# Changing a minibinder against an Elioraea DUF1311 protein

The target is a DUF1311 domain-containing protein from Elioraea.

Target sequence: MRSLLLNAAAFVAVGLASSQAAAQACANAREKAAFDLRALQTHLMVGALSCGMHDRYNAFVTRFQSDLAGAHRHLTGYFNRVHGRSAQRDLNQYITALANAQSQEGIRLGSDFCGKVGPMFDRVMSVGANADLLAISAEANLPQAYAVRSCDLRTAETPSRTGTQRR

Starting binder sequence: MDVLDEIVEKFYKNDKEEGEDAFVAALRNLPPEEREGVAFAVLGRLSAEDPDFKIDTEFYERLYKVIQEKS

Co-folded model of the target and the binder:
């Protein structure tokens, strides 16, 4: 396979691609924040439908629309980067699994669930910054549906790529 | 093949009212125990992707009814 040898030479960074693939499995700070914000959004949505609070959910999404849209874009980007050709399916499975996990937690808590959701709506609506939403999400210890690994300590810096193929 | 993708695509390809009708109809075609999880997944995706998407009172009542139905 004569042209494969030329492609192999063009893939001098094949070993670097293996290292980059391992680094790509982790989530950067923006991607981790998107997972956290999605968990909070899902918690409030489950609460809204389970507890009759849809007006409060609409107020939340209206106020934080750009943050929620940004989180969805970063989630989509993470799944494209890490899951490749299966990204859309795996993203959908994550979103569905997250909703199911949050709903099952609500069932487990019973009447305590709605008692927690109301104050949570009050708290998110009392803040104005994305960082405050992320702090609220972290404190809530919400059910998750994806094992997010942060890039912080395992990856210092990934060198710029100089390969012939971007992906 | 993903039912979530099918519901979201129908929602975007139709007028808002027709999209809501398609959403409710698709949930009714699912087993009752699957409706809540799929509904929440679709709502989350629509809420994030469409800045004008909101759950009004009539739509909320339709979703609530379908999710709570046992058959």
């Amino acid at each position: 396979m004569r042209s494969l040898l030329l492609n192999a030479a063009a893939f001098v960074a094949v070993g670097l691609a293996s290292s980059q693939a391992a680094a790509q499995a982790c989530a950067n700070a923006r991607e981790k924040a998107a997972f956290d914000l999605r968990a909070l959004q899902t918690h409030l949505m489950v609460g809204a439908l389970s507890c009759g609070m849809h007006d409060r959910y609409n107020a939340f999404v209206t106020r934080f629309q750009s943050d929620l849209a940004g989180a969805h874009r970063h989630l989509t980007g993470y799944f494209n980067r890490v899951h490749g050709r299966s990204a859309q399916r795996d993203l959908n499975q994550y979103i569905t699994a997250l909703a199911n996990a949050q709903s099952q937690e609500g069932i487990r808590l019973g009447s305590d669930f709605c008692g927690k959701v109301g104050p949570m709506f009050d708290r998110v609506m009392s803040v104005g910054a994305n960082a405050d939403l992320l702090a609220i999400s972290a404190e809530a210890n919400l059910p998750q549906a994806y094992a997010v690994r942060s890039c912080d300590l395992r990856t210092a810096e990934t060198p710029s790529r100089t390969g012939t193929q971007r992906r | 093949m993903d039912v979530l993708d099918e519901i979201v695509e129908k929602f975007y390809k139709n007028d808002k009212e027709e999209g809501e009708d398609a959403f409710v109809a698709a949930l009714r075609n699912l087993p009752p125990e699957e409706r809540e999880g799929v509904a929440f997944a679709v709502l989350g995706r629509l809420s994030a992707e469409d800045p004008d998407f909101k759950i009004d009172t009539e739509f909320y009542e339709r979703l609530y009814k379908v999710i709570q139905e046992k058959s």

All structures here are computed, and the effect of each change is inferred from those predictions rather than measured.

## Round 1: R45K

Here R45K is examined, and binding to the target is predicted to be essentially unaffected. In the binder's third helix, R45 packs against target H72 and hydrogen-bonds to target N92. Lysine keeps the positive charge and the bond but gives up the packing, which therefore seems dispensable. The starting design is retained.

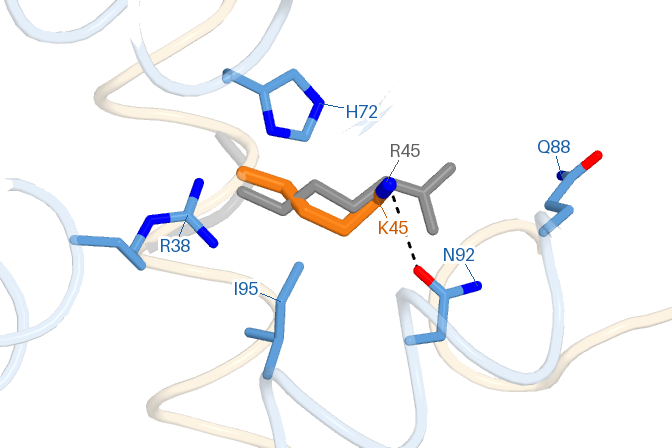
R45K near target H72 and N92, with the old side chain in gray, the new one in orange and the target's residues in blue. These views use one predicted model apiece and draw its polar contacts as dashes; the text goes by what most predictions agree on, which may be fewer bonds.

## Round 2: T57D

T57D, compared with the best design so far, is predicted to enhance affinity. In the binder's fourth helix, T57 only grazes target H54, whereas aspartate hydrogen-bonds to it. That bond plausibly outweighs any repulsion from the nearby negative charge of target D55. The change is carried forward.

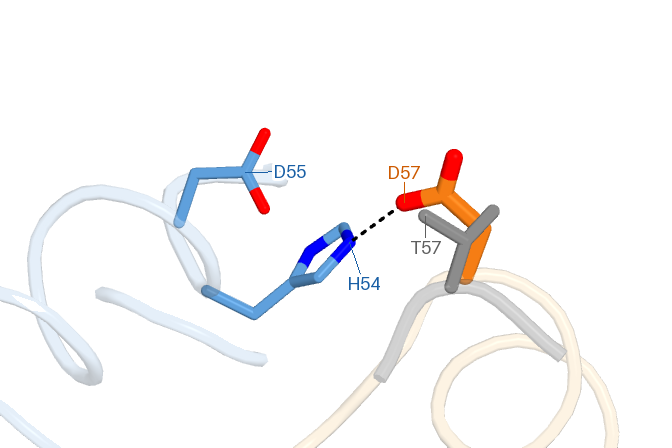
T57D with target H54 and D55.

## Round 3: E49D

There is reason to expect that E49D makes binding weaker. From the third helix, binder E49 packs against target H72 and hydrogen-bonds to it. Aspartate has the same charge but is a carbon shorter, and only brushes target H72 and Q65, so lost reach is a likely cause. E49 stays.

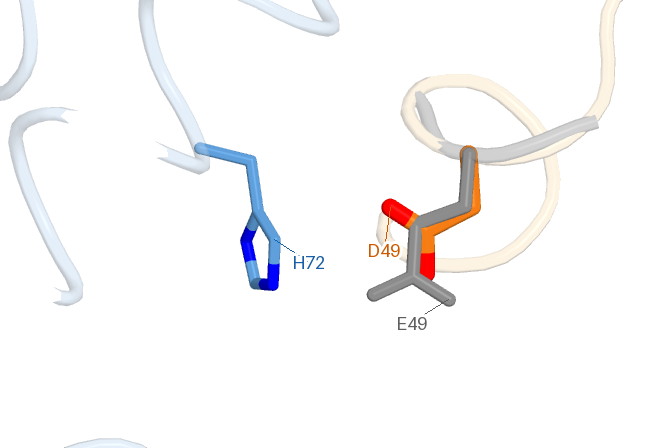
E49D with target H72.

## Round 4: D2S and L4Q

This round examines D2S with L4Q, and predicted binding is diminished. Near the binder's N-terminus, S2 keeps the hydrogen bond that D2 makes to target N92 but loses the packing. Q4 packs on that residue as L4 does, adding bonds to its backbone and to target T96. Farther away, binder K54 loses its bond to target T62. New hydrogen bonds evidently do not guarantee a gain, and the pair is dropped.

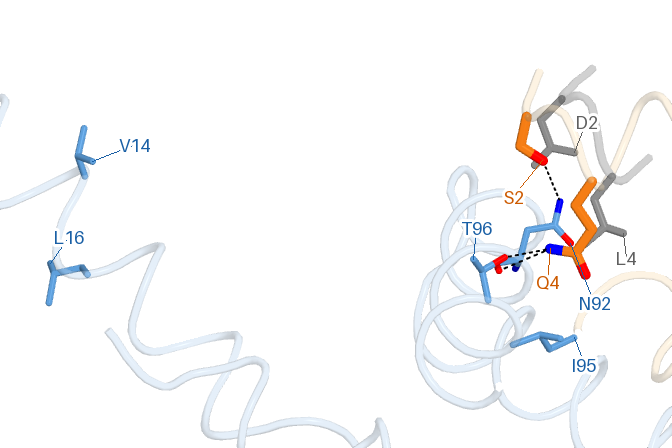
D2S and L4Q near target N92, I95 and T96.

## Round 5: L30I and Y64H

Together, L30I and Y64H are predicted to preserve affinity. Binder position 30 lies in a loop and has no lasting target contact with either side chain. In the fourth helix, Y64 and H64 alike only skim target L49. Such peripheral positions appear to have little influence here, and neither change is kept.

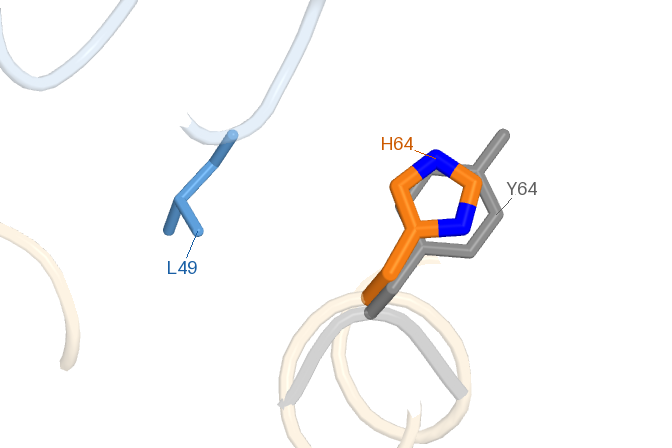
Y64H with target L49.

## Round 6: F40Y and K54R

Combining F40Y with K54R is expected to make binding stronger. Binder F40, in the third helix, sits against a nonpolar patch of target M45, V46, L49 and A99. Tyrosine preserves that packing, and its hydroxyl adds a hydrogen bond to target S50.

In the loop after that helix, binder R54 retains the lysine's contact with target N58 and its bond to target T62, and now also packs on the threonine. Each change adds a contact while keeping the old ones, so either or both may be responsible. Both are carried forward.

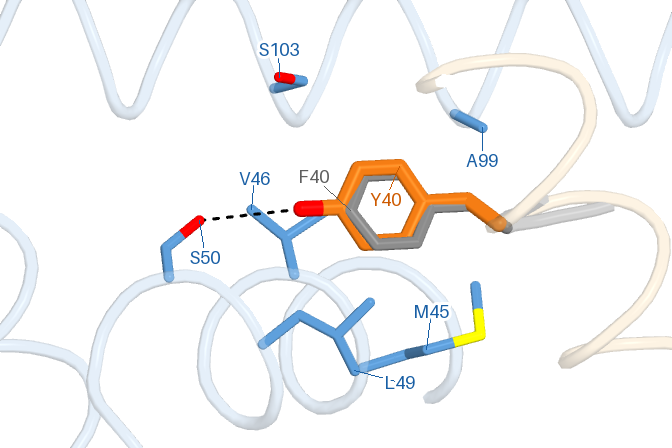
F40Y with target M45, V46, L49, S50 and A99.

## Round 7: G44A and Y60F

Next come G44A and Y60F, and modelled binding is diminished. In the third helix, binder A44 keeps the glycine's backbone bond to target Q41. In the fourth, F60 packs on target L49, G52 and H54 as Y60 does, but lacks the hydroxyl that bonds to the target L49 backbone. Binder R45 also leaves target I95. The added methyl, the missing hydroxyl or both could be costly, and the pair is discarded.

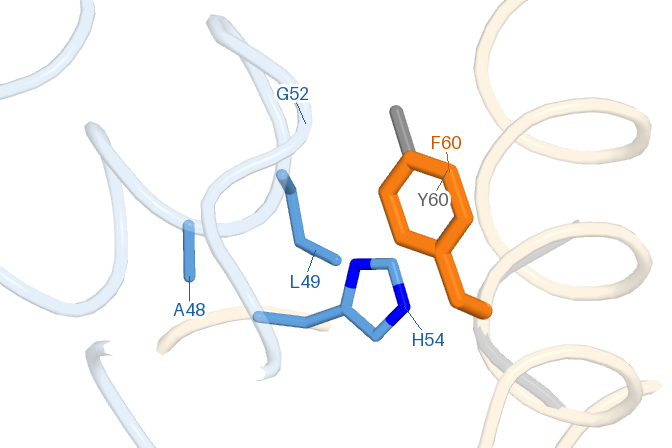
Y60F with target L49, G52 and H54.

## Round 8: L4V and G37D

L4V with G37D, compared with the best design so far, is predicted to enhance affinity. In the first helix, binder L4 packs on target N92, while the smaller valine only grazes target T96. In the third, G37 makes little contact, but D37 packs on target N100, bonds to it through the backbone and hydrogen-bonds to target Q104.

Binder D2 and D5 let go of the target, while binder Y40 bonds to the backbone of target S50 and the backbone of binder S47 bonds to target Q41. The binder seems to settle onto its third helix as its N-terminus withdraws. Both changes are kept.

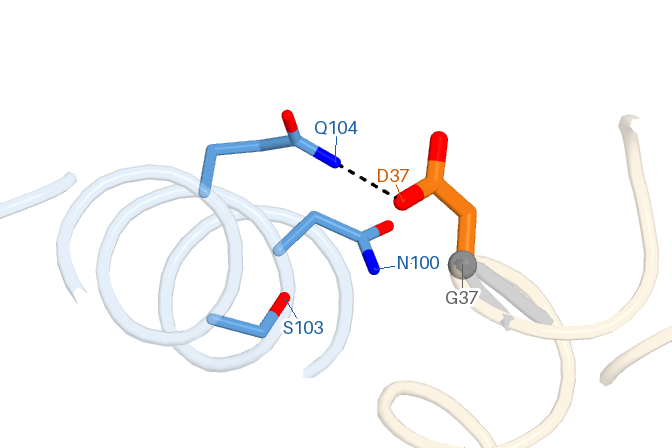
G37D with target N100, S103 and Q104, the old binder laid onto the new pose.

## Round 9: Y60K

There is reason to expect that Y60K makes binding neither stronger nor weaker. The lysine still packs on target L49 and H54, though it loses the tyrosine's contact with target G52. Its long carbon chain apparently stands in for much of the ring. Binder Y60 is retained.

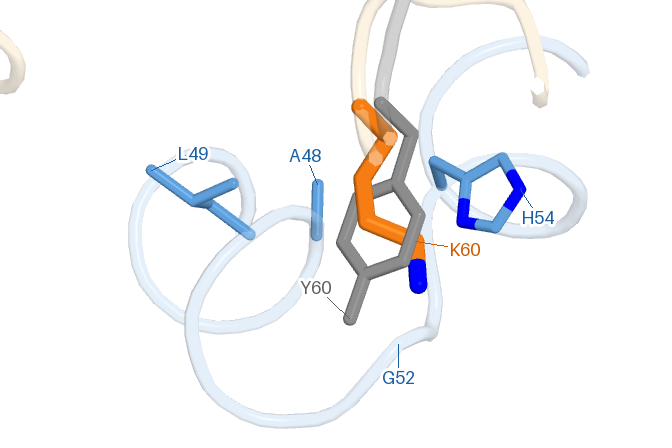
Y60K with target L49, G52 and H54.

## Round 10: I55Y and Y64W

Here I55Y and Y64W are examined, and predicted binding is greatly diminished. In the loop, binder Y55 keeps the isoleucine's contacts with target H54 and N58 and adds target Y57. W64 packs on target L49, which Y64 hardly reaches. However, binder L43 loses its hold on that leucine, and binder D37 and Y40 lose their bonds to target N100 and S50. The extra bulk may dislodge the third helix, though neither change can be singled out. Both are dropped.

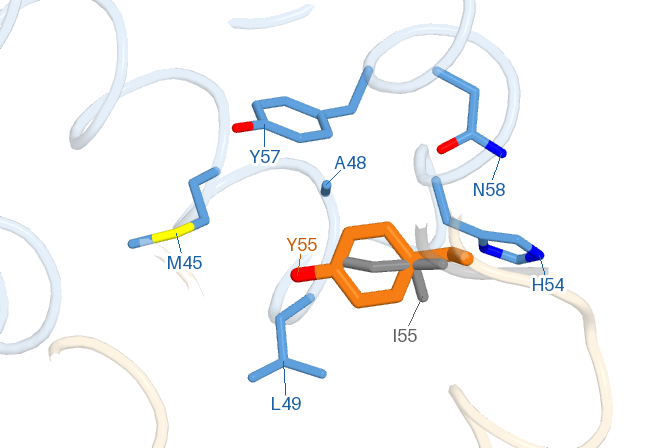
I55Y with target H54, Y57 and N58.

## Round 11: R54K and I55V

R54K with I55V is predicted to reduce affinity sharply. Binder R54 now packs on target N58 and V61 and hydrogen-bonds to target T62 and Q65, whereas lysine keeps only the N58 contact. Binder V55 preserves its backbone bond to target N58 but no longer packs on target H54. Shortening both side chains probably loosens the loop's grip, and the pair is set aside.

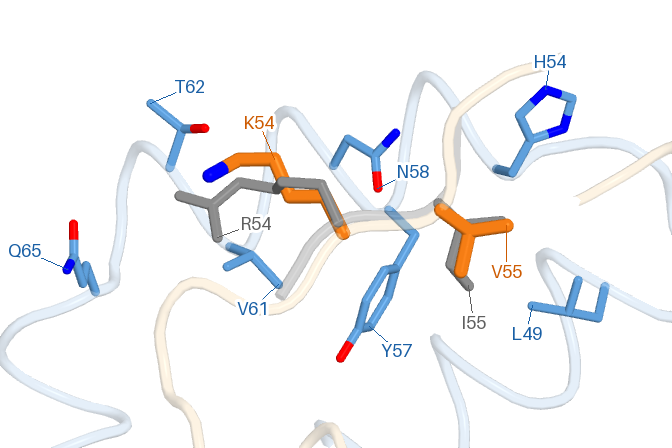
R54K and I55V with target H54, N58, V61, T62 and Q65.

## Round 12: G44F and E49N

G44F together with E49N is expected to make binding much weaker. Binder G44 lightly touches target R38, M45, I95 and A99, and phenylalanine puts a large ring against target T42, I95 and A99. Binder N49 bonds to target H72, which E49 by now only brushes. Meanwhile, the backbone bonds from binder D37 and S47 to target N100 and Q41 disappear. The ring may prop the helix away from the target, although its effect is not isolated. Neither change is kept.

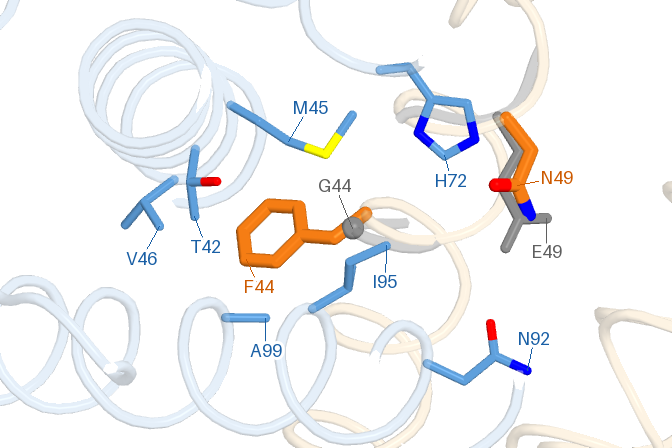
G44F and E49N with target T42, H72, I95 and A99.

## Round 13: V4L

This round examines V4L, which restores the original leucine, and predicted binding is diminished. Where valine only grazes target T96, leucine packs on target N92, and binder D2 and D5 regain their hydrogen bonds. In exchange, binder D37 loses its bonds to target N100 and Q104, and binder Y40 its bond to the target S50 backbone. The N-terminal contacts seem to compete with a better seating of the third helix, suggesting that valine contributes to the gain in round 8. V4 stays.

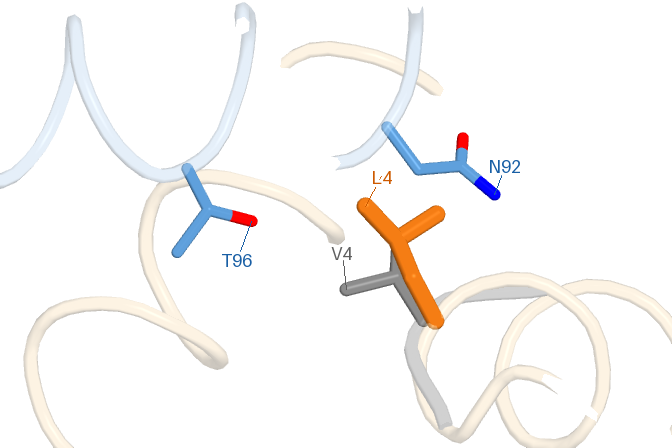
V4L with target N92 and T96, the old binder laid onto the new pose.

## Round 14: P51A and D57E

P51A with D57E, compared with the best design so far, is predicted to reduce affinity. Binder A51 still packs on target Q65 but lacks the backbone bond that P51 makes to it. Binder E57 keeps the bond to target H54 and is no longer close to target D55. Losing proline's rigidity may unsettle the loop, though the longer glutamate could also contribute. The pair is discarded.

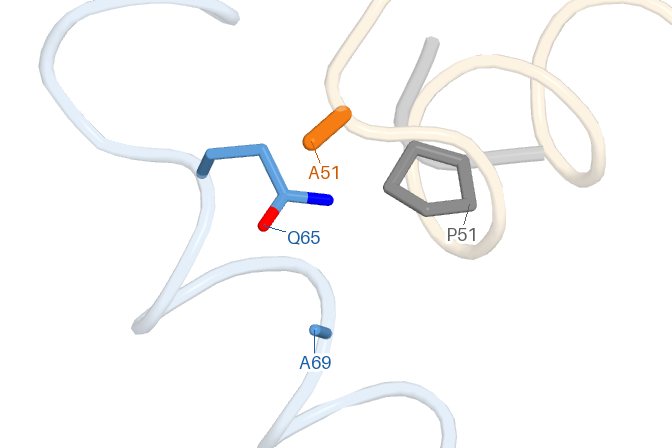
P51A with target Q65 and A69.

## Round 15: D57S

There is reason to expect that D57S leaves binding about as strong as before. Serine maintains the hydrogen bond to target H54 without placing a negative charge beside target D55. This suggests that the benefit in round 2 comes from the bond more than the charge. Binder D57 is retained.

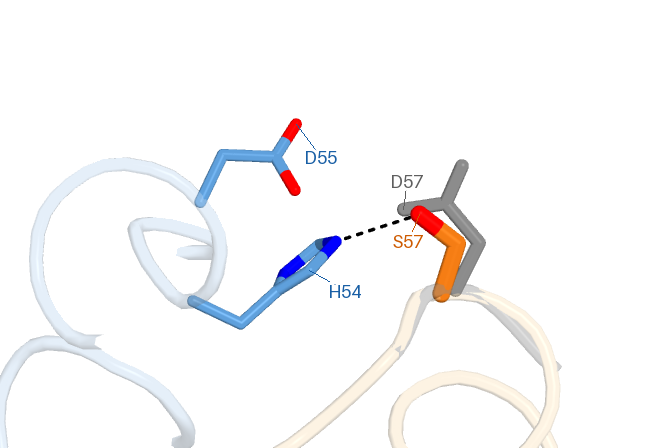
D57S with target H54 and D55.

## Round 16: E49Q and Y60R

Here E49Q and Y60R are examined, and modelled binding is largely unaffected. Binder Q49, like the glutamate, only skims target H72. R60 reproduces the tyrosine's packing on target L49, G52 and H54 and adds a bond to the target L49 backbone, with no evident net benefit. Neither change is carried forward.

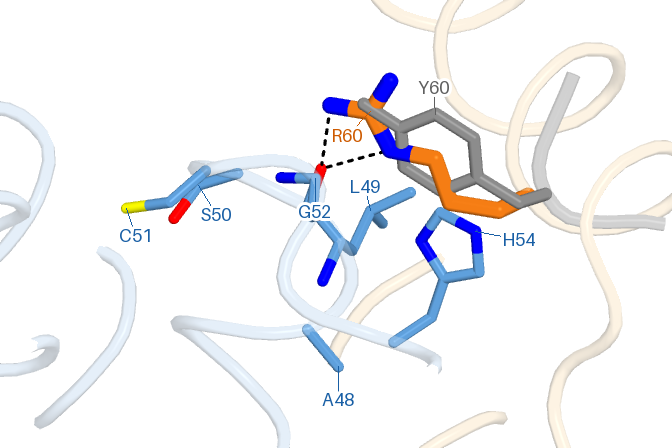
Y60R with target L49, G52 and H54.

## Round 17: D37H

D37H is predicted to preserve affinity. Histidine gives up the aspartate's bonds to target N100 and Q104 and makes only faint contact with N100. The contacts do not explain this tolerance, which cautions against treating those bonds as essential. Binder D37 stays.

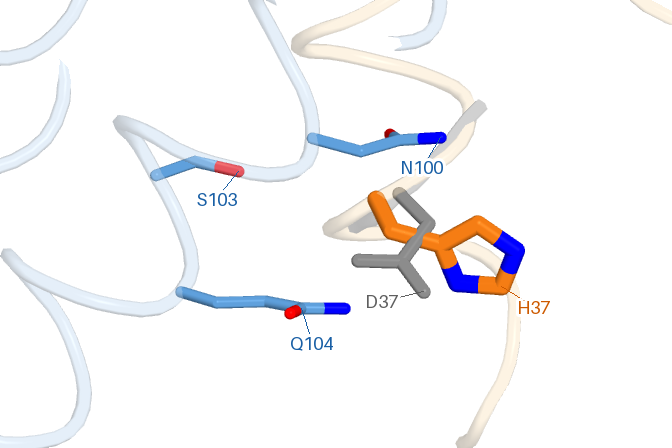
D37H with target N100, S103 and Q104.

## Round 18: R54V and L63K

R54V with L63K is expected to make binding weaker. Binder V54 packs on target N58 but cannot replace the arginine's contacts with target V61, T62 and Q65. In the fourth helix, L63 only grazes target L49, and K63 makes no lasting contact. Binder D37 and Y40 also lose hydrogen bonds. Losing arginine is the likelier cause, in keeping with round 11, although it is not tested alone. Both changes are dropped.

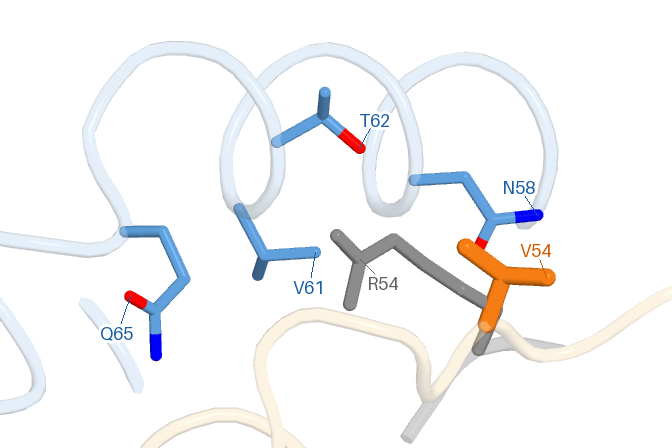
R54V with target N58, V61, T62 and Q65.

## The resulting design

The best design overall comes from round 8 and carries L4V, G37D, F40Y, K54R and T57D. It is predicted to bind far better than the starting design, with a confidently modelled interface.

Final binder sequence: MDVVDEIVEKFYKNDKEEGEDAFVAALRNLPPEEREDVAYAVLGRLSAEDPDFRIDDEFYERLYKVIQEKS

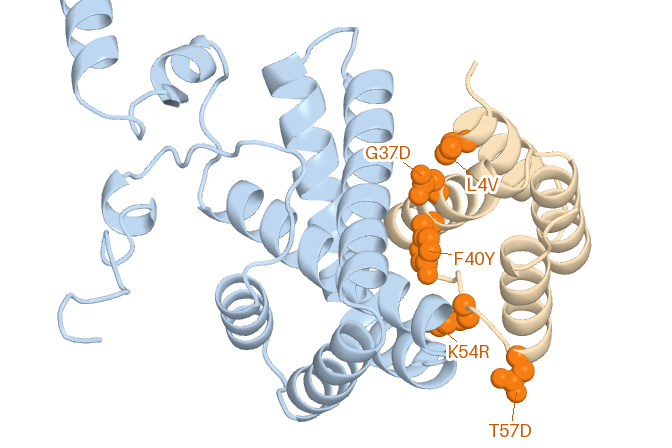
The whole final complex, with the target in pale blue, the binder in pale orange and the side chains that differ from the start as orange spheres.

## What this target wants from a binder

The predictions favor a third helix seated closely on the target. Binder Y40 and L43 cover the nonpolar patch of target M45, V46 and L49, with the tyrosine also bonding to target S50. Glycine at binder position 44 appears to leave room for this approach, while valine at position 4 is preferred to leucine, seemingly because it frees the N-terminus from target N92.

In the following loop, they favor binder P51 against target Q65, a long hydrogen-bonding arginine at position 54 reaching target T62 and Q65, and isoleucine at 55 against target H54. Binder position 57 suits a short hydrogen-bonding partner for that histidine, either aspartate or serine.

Other binder positions are more forgiving: 37 accepts aspartate or histidine, 45 arginine or lysine, and 60 tyrosine, lysine or arginine, all able to lie against target L49 and H54.

The predictions argue against aspartate at binder position 49 and, on the evidence of paired changes, against enlarging 44, shortening 54, or placing large rings at both 55 and 64. Extra local contacts tend not to help when they come at the expense of the third helix's fit.